# Side-chain swaps in a minibinder against a DUF1579 protein

The target is a DUF1579 domain-containing protein from Alphaproteobacteria.

Target sequence: MHTDPAPEHAWLRHLIGRWRYTADCLMGPDQPRRTFTGIETARMLGDFWLIAEGEGEMPDGDTGRSLLTIGFDPARGGYTGTWVGSMMTRLWVYEGRMDESGRELTLAAEGPDFSGTGMALYHDIHRIESEDRRLVVSKVRMPDGSWQEFMTAVYTRISA

Starting binder sequence: MSLLEEMKQEAEKVVKEAKEKGLSPEDPKLQFYFAIVFRFAMLLFGDEGSFFTNLFRKEIIEN

Predicted complex (target, then binder):
């Protein structure tokens, strides 16, 4: 008898497909925003894991590549995941939670803070808007406990 | 000029201005700026992101 997927595994199927994204990035409080574009292709690995591969603009004419994994651990009642990018050696580890609406998955990870002496909490928030449109909003928790958004990316499904 | 060079030059200008104004390391705008620029430098340039951490530490914290 194989383990059946939970509703939370099935929810990941909203992310399946080939997506064009435009990431609008805040470069500072009084700085012009910058836009980066790319493609993300996502599929299920079996019934329990979403695998999403990104390929996008890098400033110096290079292409950045990334791999995102998202799962759900029924024993702990929470989403889990990882992120790696071709430009860094750090493994990012997510713990995730769905909002009450069932439309927003928040992936939380710890990473280096900008001072170099500690860790900061980062949120990548995946919001489903429709079958063909979704957002990823990225925030960092500031030392005062507030959340500062620094990126909003709009994903539009590419029809085949 | 590359985006990394632009970002480095802007960060040095921000730090110079902050020092001239006597801003503490806890100044909200300074914190906001470095949280953002460091996050992007890390994502876009990997190891070069340490430039921004070192700049903040050397010029704002230790000075």
């Amino acid at each position: 008898m194989h383990t059946d997927p939970a509703p939370e595994h099935a929810w990941l199927r909203h992310l399946i497909g080939r997506w064009r994204y435009t990431a609008d990035c805040l470069m500072g409080p009084d700085q012009p925003r910058r836009t980066f574009t790319g493609i993300e292709t996502a599929r299920m690995l079996g019934d329990f894991w979403l695998i999403a591969e990104g390929e996008g603009e890098m400033p110096d004419g290079d292409t950045g590549r990334s791999l995102l994994t998202i799962g759900f651990d029924p024993a702990r009642g929470g989403y889990t995941g990882t992120w790696v990018g071709s430009m860094m050696t750090r493994l990012w580890v997510y713990e995730g939670r769905m909002d009450e609406s069932g439309r927003e998955l928040t992936l939380a990870a710890e990473g280096p803070d900008f001072s170099g002496t500690g860790m900061a909490l980062y949120h990548d928030i995946h919001r489903i808007e429709s079958e063909d449109r979704r957002l990823v909003v990225s925030k960092v928790r500031m030392p005062d406990g507030s959340w500062q958004e620094f990126m909003t990316a709009v994903y539009t499904r590419i029809s085949a | 000029m590359s985006l990394l060079e632009e970002m480095k030059q802007e960060a040095e200008k921000v730090v110079k201005e902050a020092k001239e104004k006597g801003l503490s390391p806890e100044d909200p705008k300074l914190q906001f700026y470095f949280a953002i620029v460091f996050r992007f430098a890390m994502l876009l340039f990997g190891d070069e992101g340490s430039f921004f951490t070192n700049l903040f530490r050397k010029e704002i914290i230790e000075n």

All structures and outcomes here come from computation, and none was measured in an experiment.

## Mutant 1: R39S

Q: Rank the binder swap R39S against the starting design: which is predicted to bind more strongly?

A: The mutant is predicted to be far stronger and becomes the working design. In helix 2, arginine lay against target Y122 and F150, while serine touches only F150. Removing the long, charged chain probably lets the helix settle closer, since binder M42 now reaches target Y122 and binder I36 reaches target G28 and Q148.

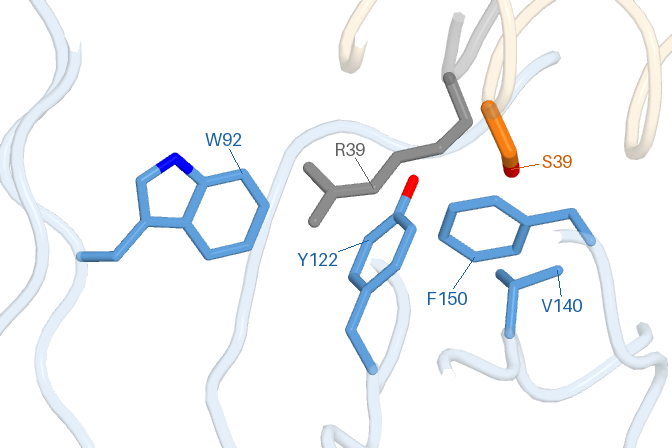
R39S, with the old side chain in gray, the new one in orange, and target W92, Y122, V140 and F150 in blue. The close-ups each come from a single predicted structure, whose polar contacts are dashed; the discussion ignores those that don't recur across predictions.

## Mutant 2: F45E

Q: Should I expect F45E to boost binding?

A: No, expect a steep decline. At the end of helix 2, phenylalanine rests on target P59, whereas glutamate leaves it and only grazes target M87. A charged group is probably a poor substitute for a ring against proline's nonpolar surface.

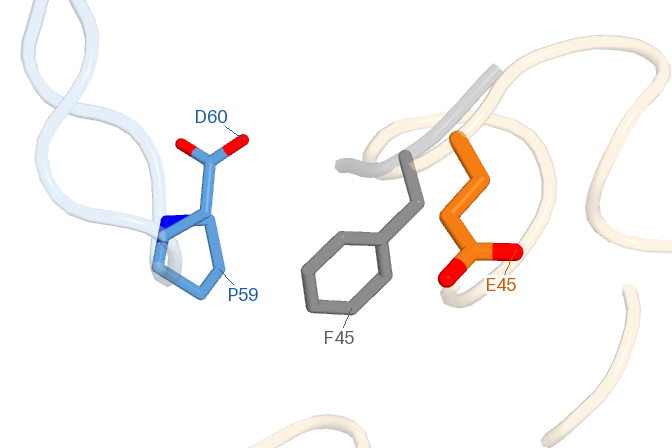
F45E beside target P59 and D60.

## Mutant 3: F34L

Q: Is the F34L mutant predicted to be the better binder?

A: No, it is predicted to be far worse. Both side chains meet target F114 from helix 2, so the contacts alone do not explain the drop. Leucine may fit that aromatic partner less well than another ring does.

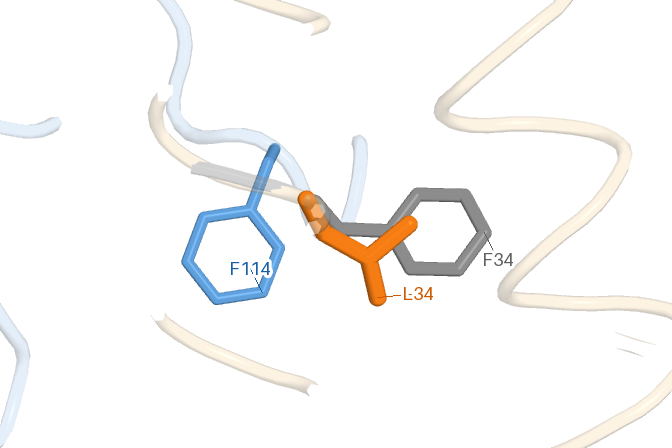
F34L next to target F114.

## Mutant 4: Y33A

Q: Is modelled binding enhanced by Y33A?

A: No, it is predicted to diminish. Alanine keeps this helix 2 position in touch with target P29, but a methyl group presumably covers less of the proline than tyrosine's broad ring.

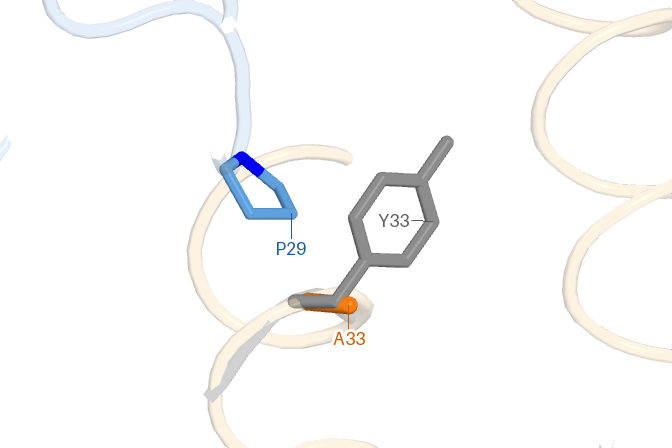
Y33A with target P29.

## Mutant 5: F45I

Q: Rank F45I against the working design: which is predicted to bind more strongly?

A: The working design, by a wide predicted margin. Isoleucine still meets target P59, yet binder I36, M42 and T53 each lose a contact while the start of helix 1 gains some. The branched chain may shift the binder, suggesting that hydrophobicity alone is not enough here.

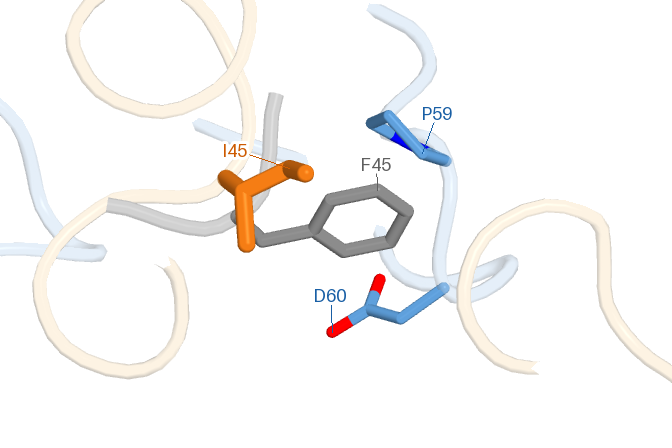
F45I near target P59 and D60.

## Mutant 6: F32Q

Q: Should I expect F32Q to boost binding?

A: Yes, a boost is predicted, and the swap joins R39S in the working design. Glutamine in helix 2 keeps phenylalanine's contacts with target P29 and Q148 and adds a hydrogen bond to Q148. Binder I36 also reaches target P29. The gain could come from shedding the bulky ring and need not depend on the new bond.

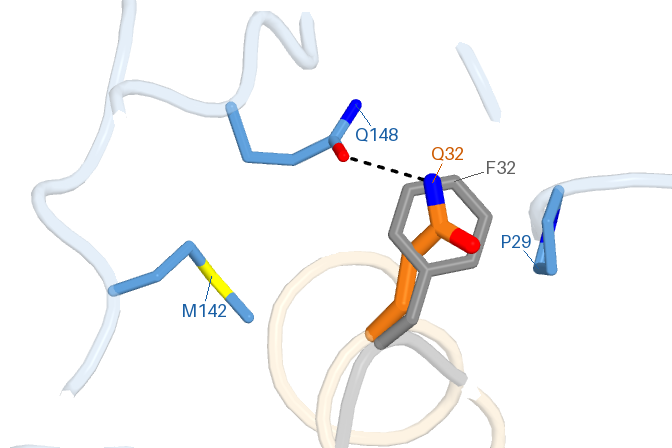
F32Q among target P29, M142 and Q148.

## Mutant 7: F34Y

Q: Is the F34Y mutant predicted to be the better binder?

A: No, it is predicted to be worse. The ring still lies against target F114, and the contacts show no cause. The added hydroxyl may be awkward to accommodate without a hydrogen-bond partner.

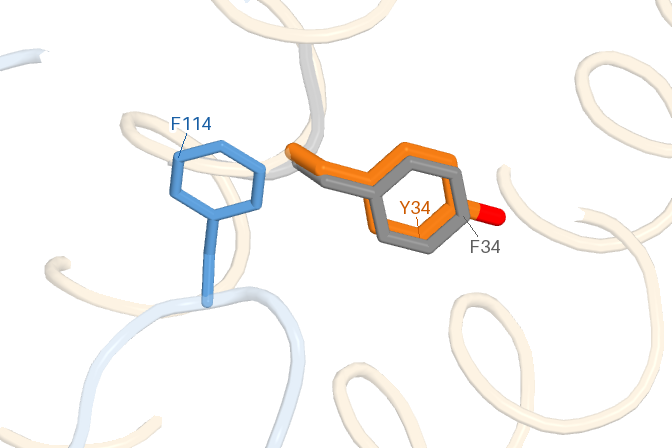
F34Y alongside target F114.

## Mutant 8: Q31Y

Q: Is modelled binding enhanced by Q31Y in the binder's helix 2?

A: No, it is predicted to fall sharply. Tyrosine keeps glutamine's contact with target F114 and adds target M142 and P143. However, binder D47 loses its backbone hydrogen bond with target M87 and its contact with target M88. The large ring may gain local contacts by displacing the binder elsewhere.

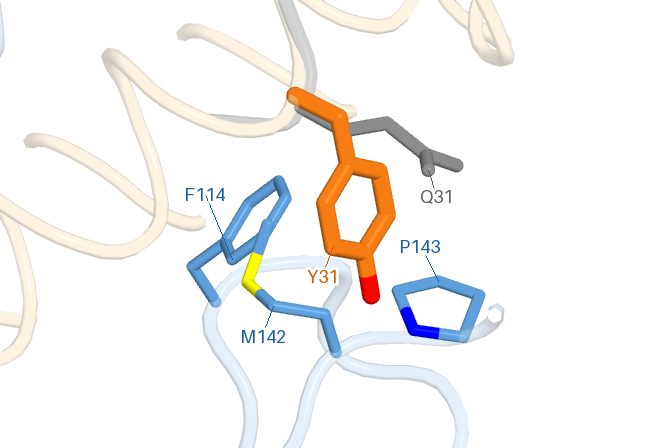
Q31Y with target F114, M142 and P143.

## Mutant 9: Q32L

Q: Rank Q32L against the working design: which is predicted to bind more strongly?

A: Neither; they look equivalent in the prediction, and glutamine stays. Leucine touches the same target residues, P29 and Q148, without the hydrogen bond. That bond therefore seems dispensable, which supports the idea that phenylalanine was too bulky here.

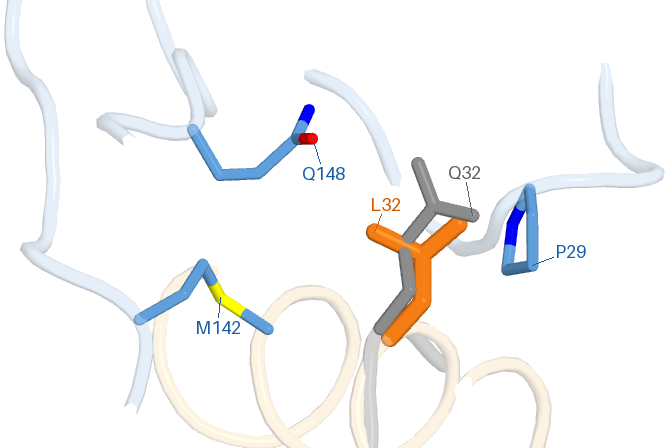
Q32L among target P29, M142 and Q148.

## Mutant 10: G46R

Q: Should I expect G46R to boost binding?

A: No, expect a large decline. Glycine, in the loop after helix 2, only brushes target M87 and M88. Arginine leans on M87 and hydrogen-bonds to the backbone of target S86, but binder D47 loses its hold on M87 and M88. The loop probably needs glycine's small size or flexibility to position D47.

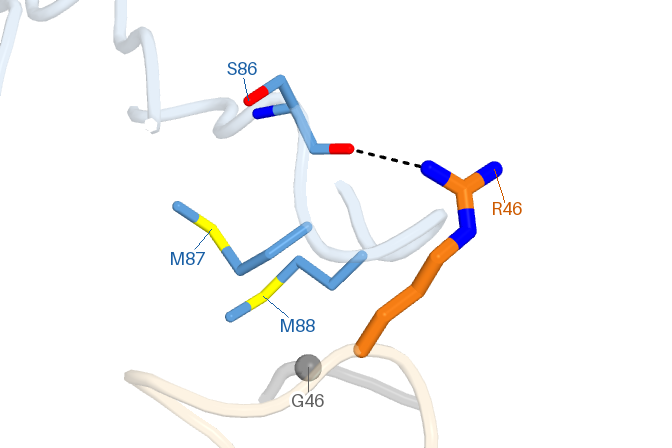
G46R beside target S86, M87 and M88.

## Mutant 11: F40T

Q: Is the F40T mutant predicted to be the better binder?

A: Yes, it is predicted to be better, and the swap is carried into the working design. From helix 2, phenylalanine touched target C25, M27 and F36. Threonine sits against target L26 and M27 and hydrogen-bonds to the L26 backbone. A small hydroxyl-bearing side chain seems to suit this accessible stretch of main chain. Binder E6 also gains a salt bridge with target R34.

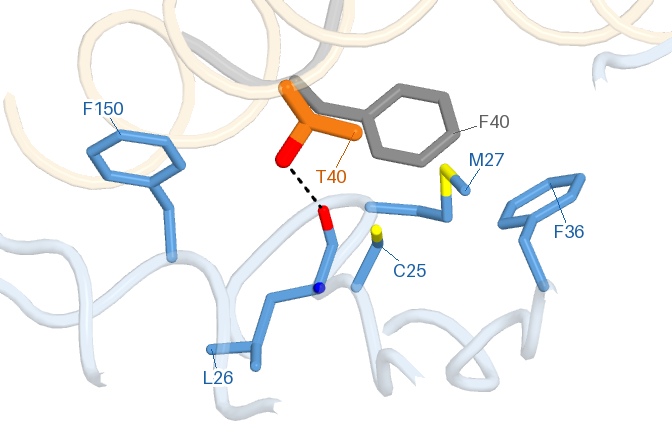
F40T with target C25, L26, M27, F36 and F150.

## Mutant 12: F38Q

Q: Is modelled binding enhanced by F38Q?

A: No, it is predicted to be essentially unaltered, so phenylalanine remains. The helix 2 ring spans target P112, D113 and F114. Glutamine keeps only F114 of these but hydrogen-bonds to target Y122, which may offset the lost packing.

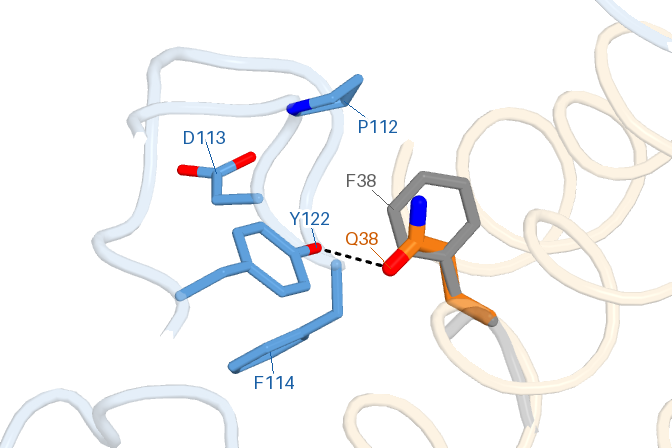
F38Q near target P112, D113, F114 and Y122.

## Mutant 13: G46Y

Q: Rank G46Y against the working design: which is predicted to bind more strongly?

A: The working design is predicted to be stronger. Where glycine made little contact, tyrosine lies against target M88 and R90. Binder D47, though, loses its contact with target M88 and hydrogen bonds with target M87 and T89. As with arginine, a large side chain appears to unseat its neighbour.

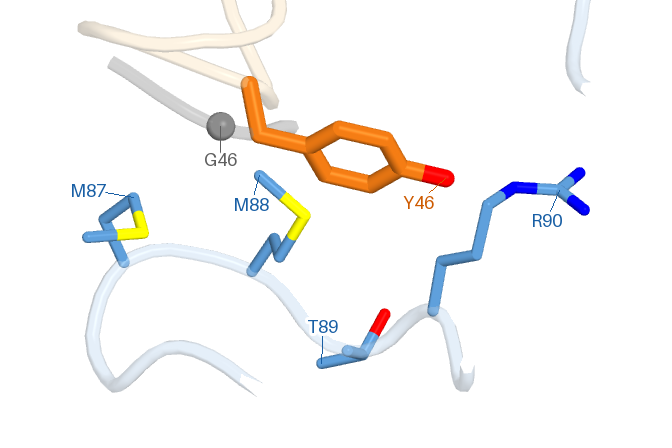
G46Y beside target M87, M88, T89 and R90.

## Mutant 14: I36Y

Q: Should I expect I36Y to boost binding?

A: No, expect a decline. In the middle of helix 2, either side chain touches target L26 through P29 and Q148. With tyrosine, binder Y33 loses target G28 and P29, and binder Q32 bonds to target Q148 through its backbone instead of its side chain. The ring may crowd a space that fits isoleucine.

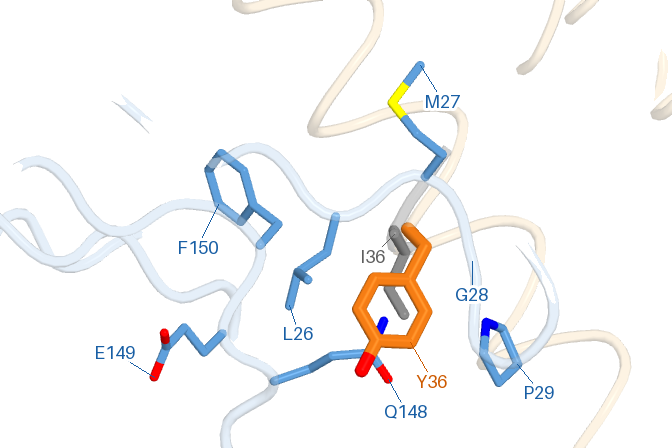
I36Y with target L26 through P29 and Q148 through F150.

## Mutant 15: I61L

Q: Is the I61L mutant predicted to be the better binder?

A: No, it is predicted to be comparable and is not kept. Near the end of helix 3, both residues only skim target S115 and T117, so such a conservative swap probably has little to act on.

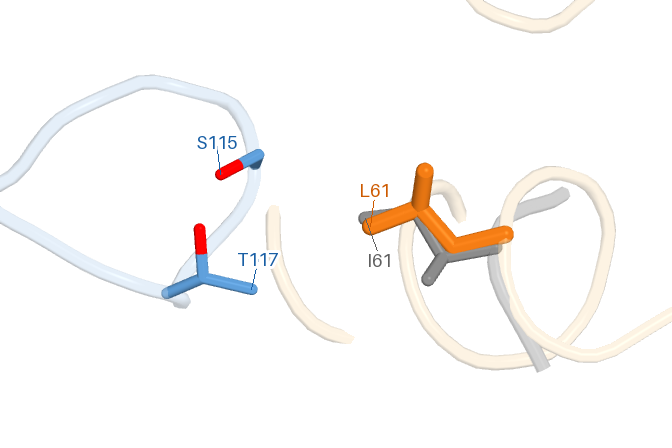
I61L near target S115 and T117.

## Mutant 16: Q31I

Q: Is modelled binding enhanced by the binder swap Q31I?

A: No, the prediction is much the same, and glutamine is retained. Isoleucine keeps target F114 and adds target P143. Binder D47 slips off target M88 but keeps its backbone bond with target M87, which may be why isoleucine is tolerated and tyrosine is not.

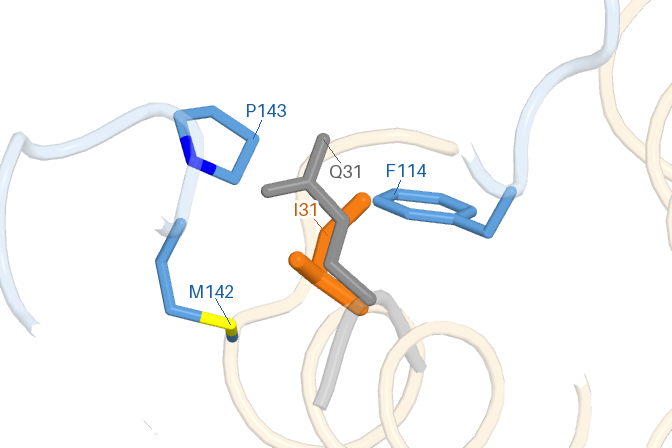
Q31I with target F114, M142 and P143.

## The best design and what this target wants

The best design carries R39S, F32Q and F40T. It is predicted to bind far better than the start, with a confidently modelled interface.

Final binder sequence: MSLLEEMKQEAEKVVKEAKEKGLSPEDPKLQQYFAIVFSTAMLLFGDEGSFFTNLFRKEIIEN

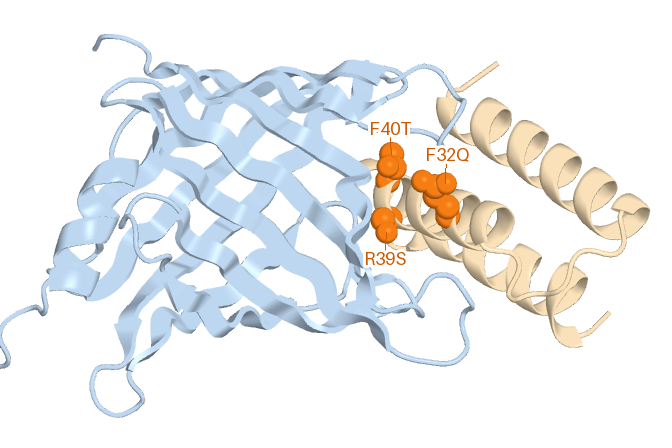
The whole final complex, with the target in pale blue, the binder in pale orange and the side chains changed by R39S, F32Q and F40T as orange spheres.

The predictions favor an interface carried by binder helix 2, with rings at specific places: binder F34 against target F114, binder Y33 against target P29, and binder F45 against target P59. Every replacement tried at these positions fares worse, even tyrosine at 34.

Between those rings, the predictions favor more compact side chains. Serine does far better than arginine at binder position 39, and threonine at 40 pairs with the backbone of target L26. Binder position 36 prefers isoleucine to tyrosine, and 32 prefers glutamine or leucine to phenylalanine. Glycine at 46 appears to let binder D47 engage target M87 through T89. The binder also tolerates isoleucine at 31, glutamine at 38 and leucine at 61.

The predictions argue against arginine at binder position 39, glutamate at 45, aromatic rings at 31, 32, 36 and 40, and large residues at 46. An added contact is best judged together with what the rest of the interface loses to accommodate it.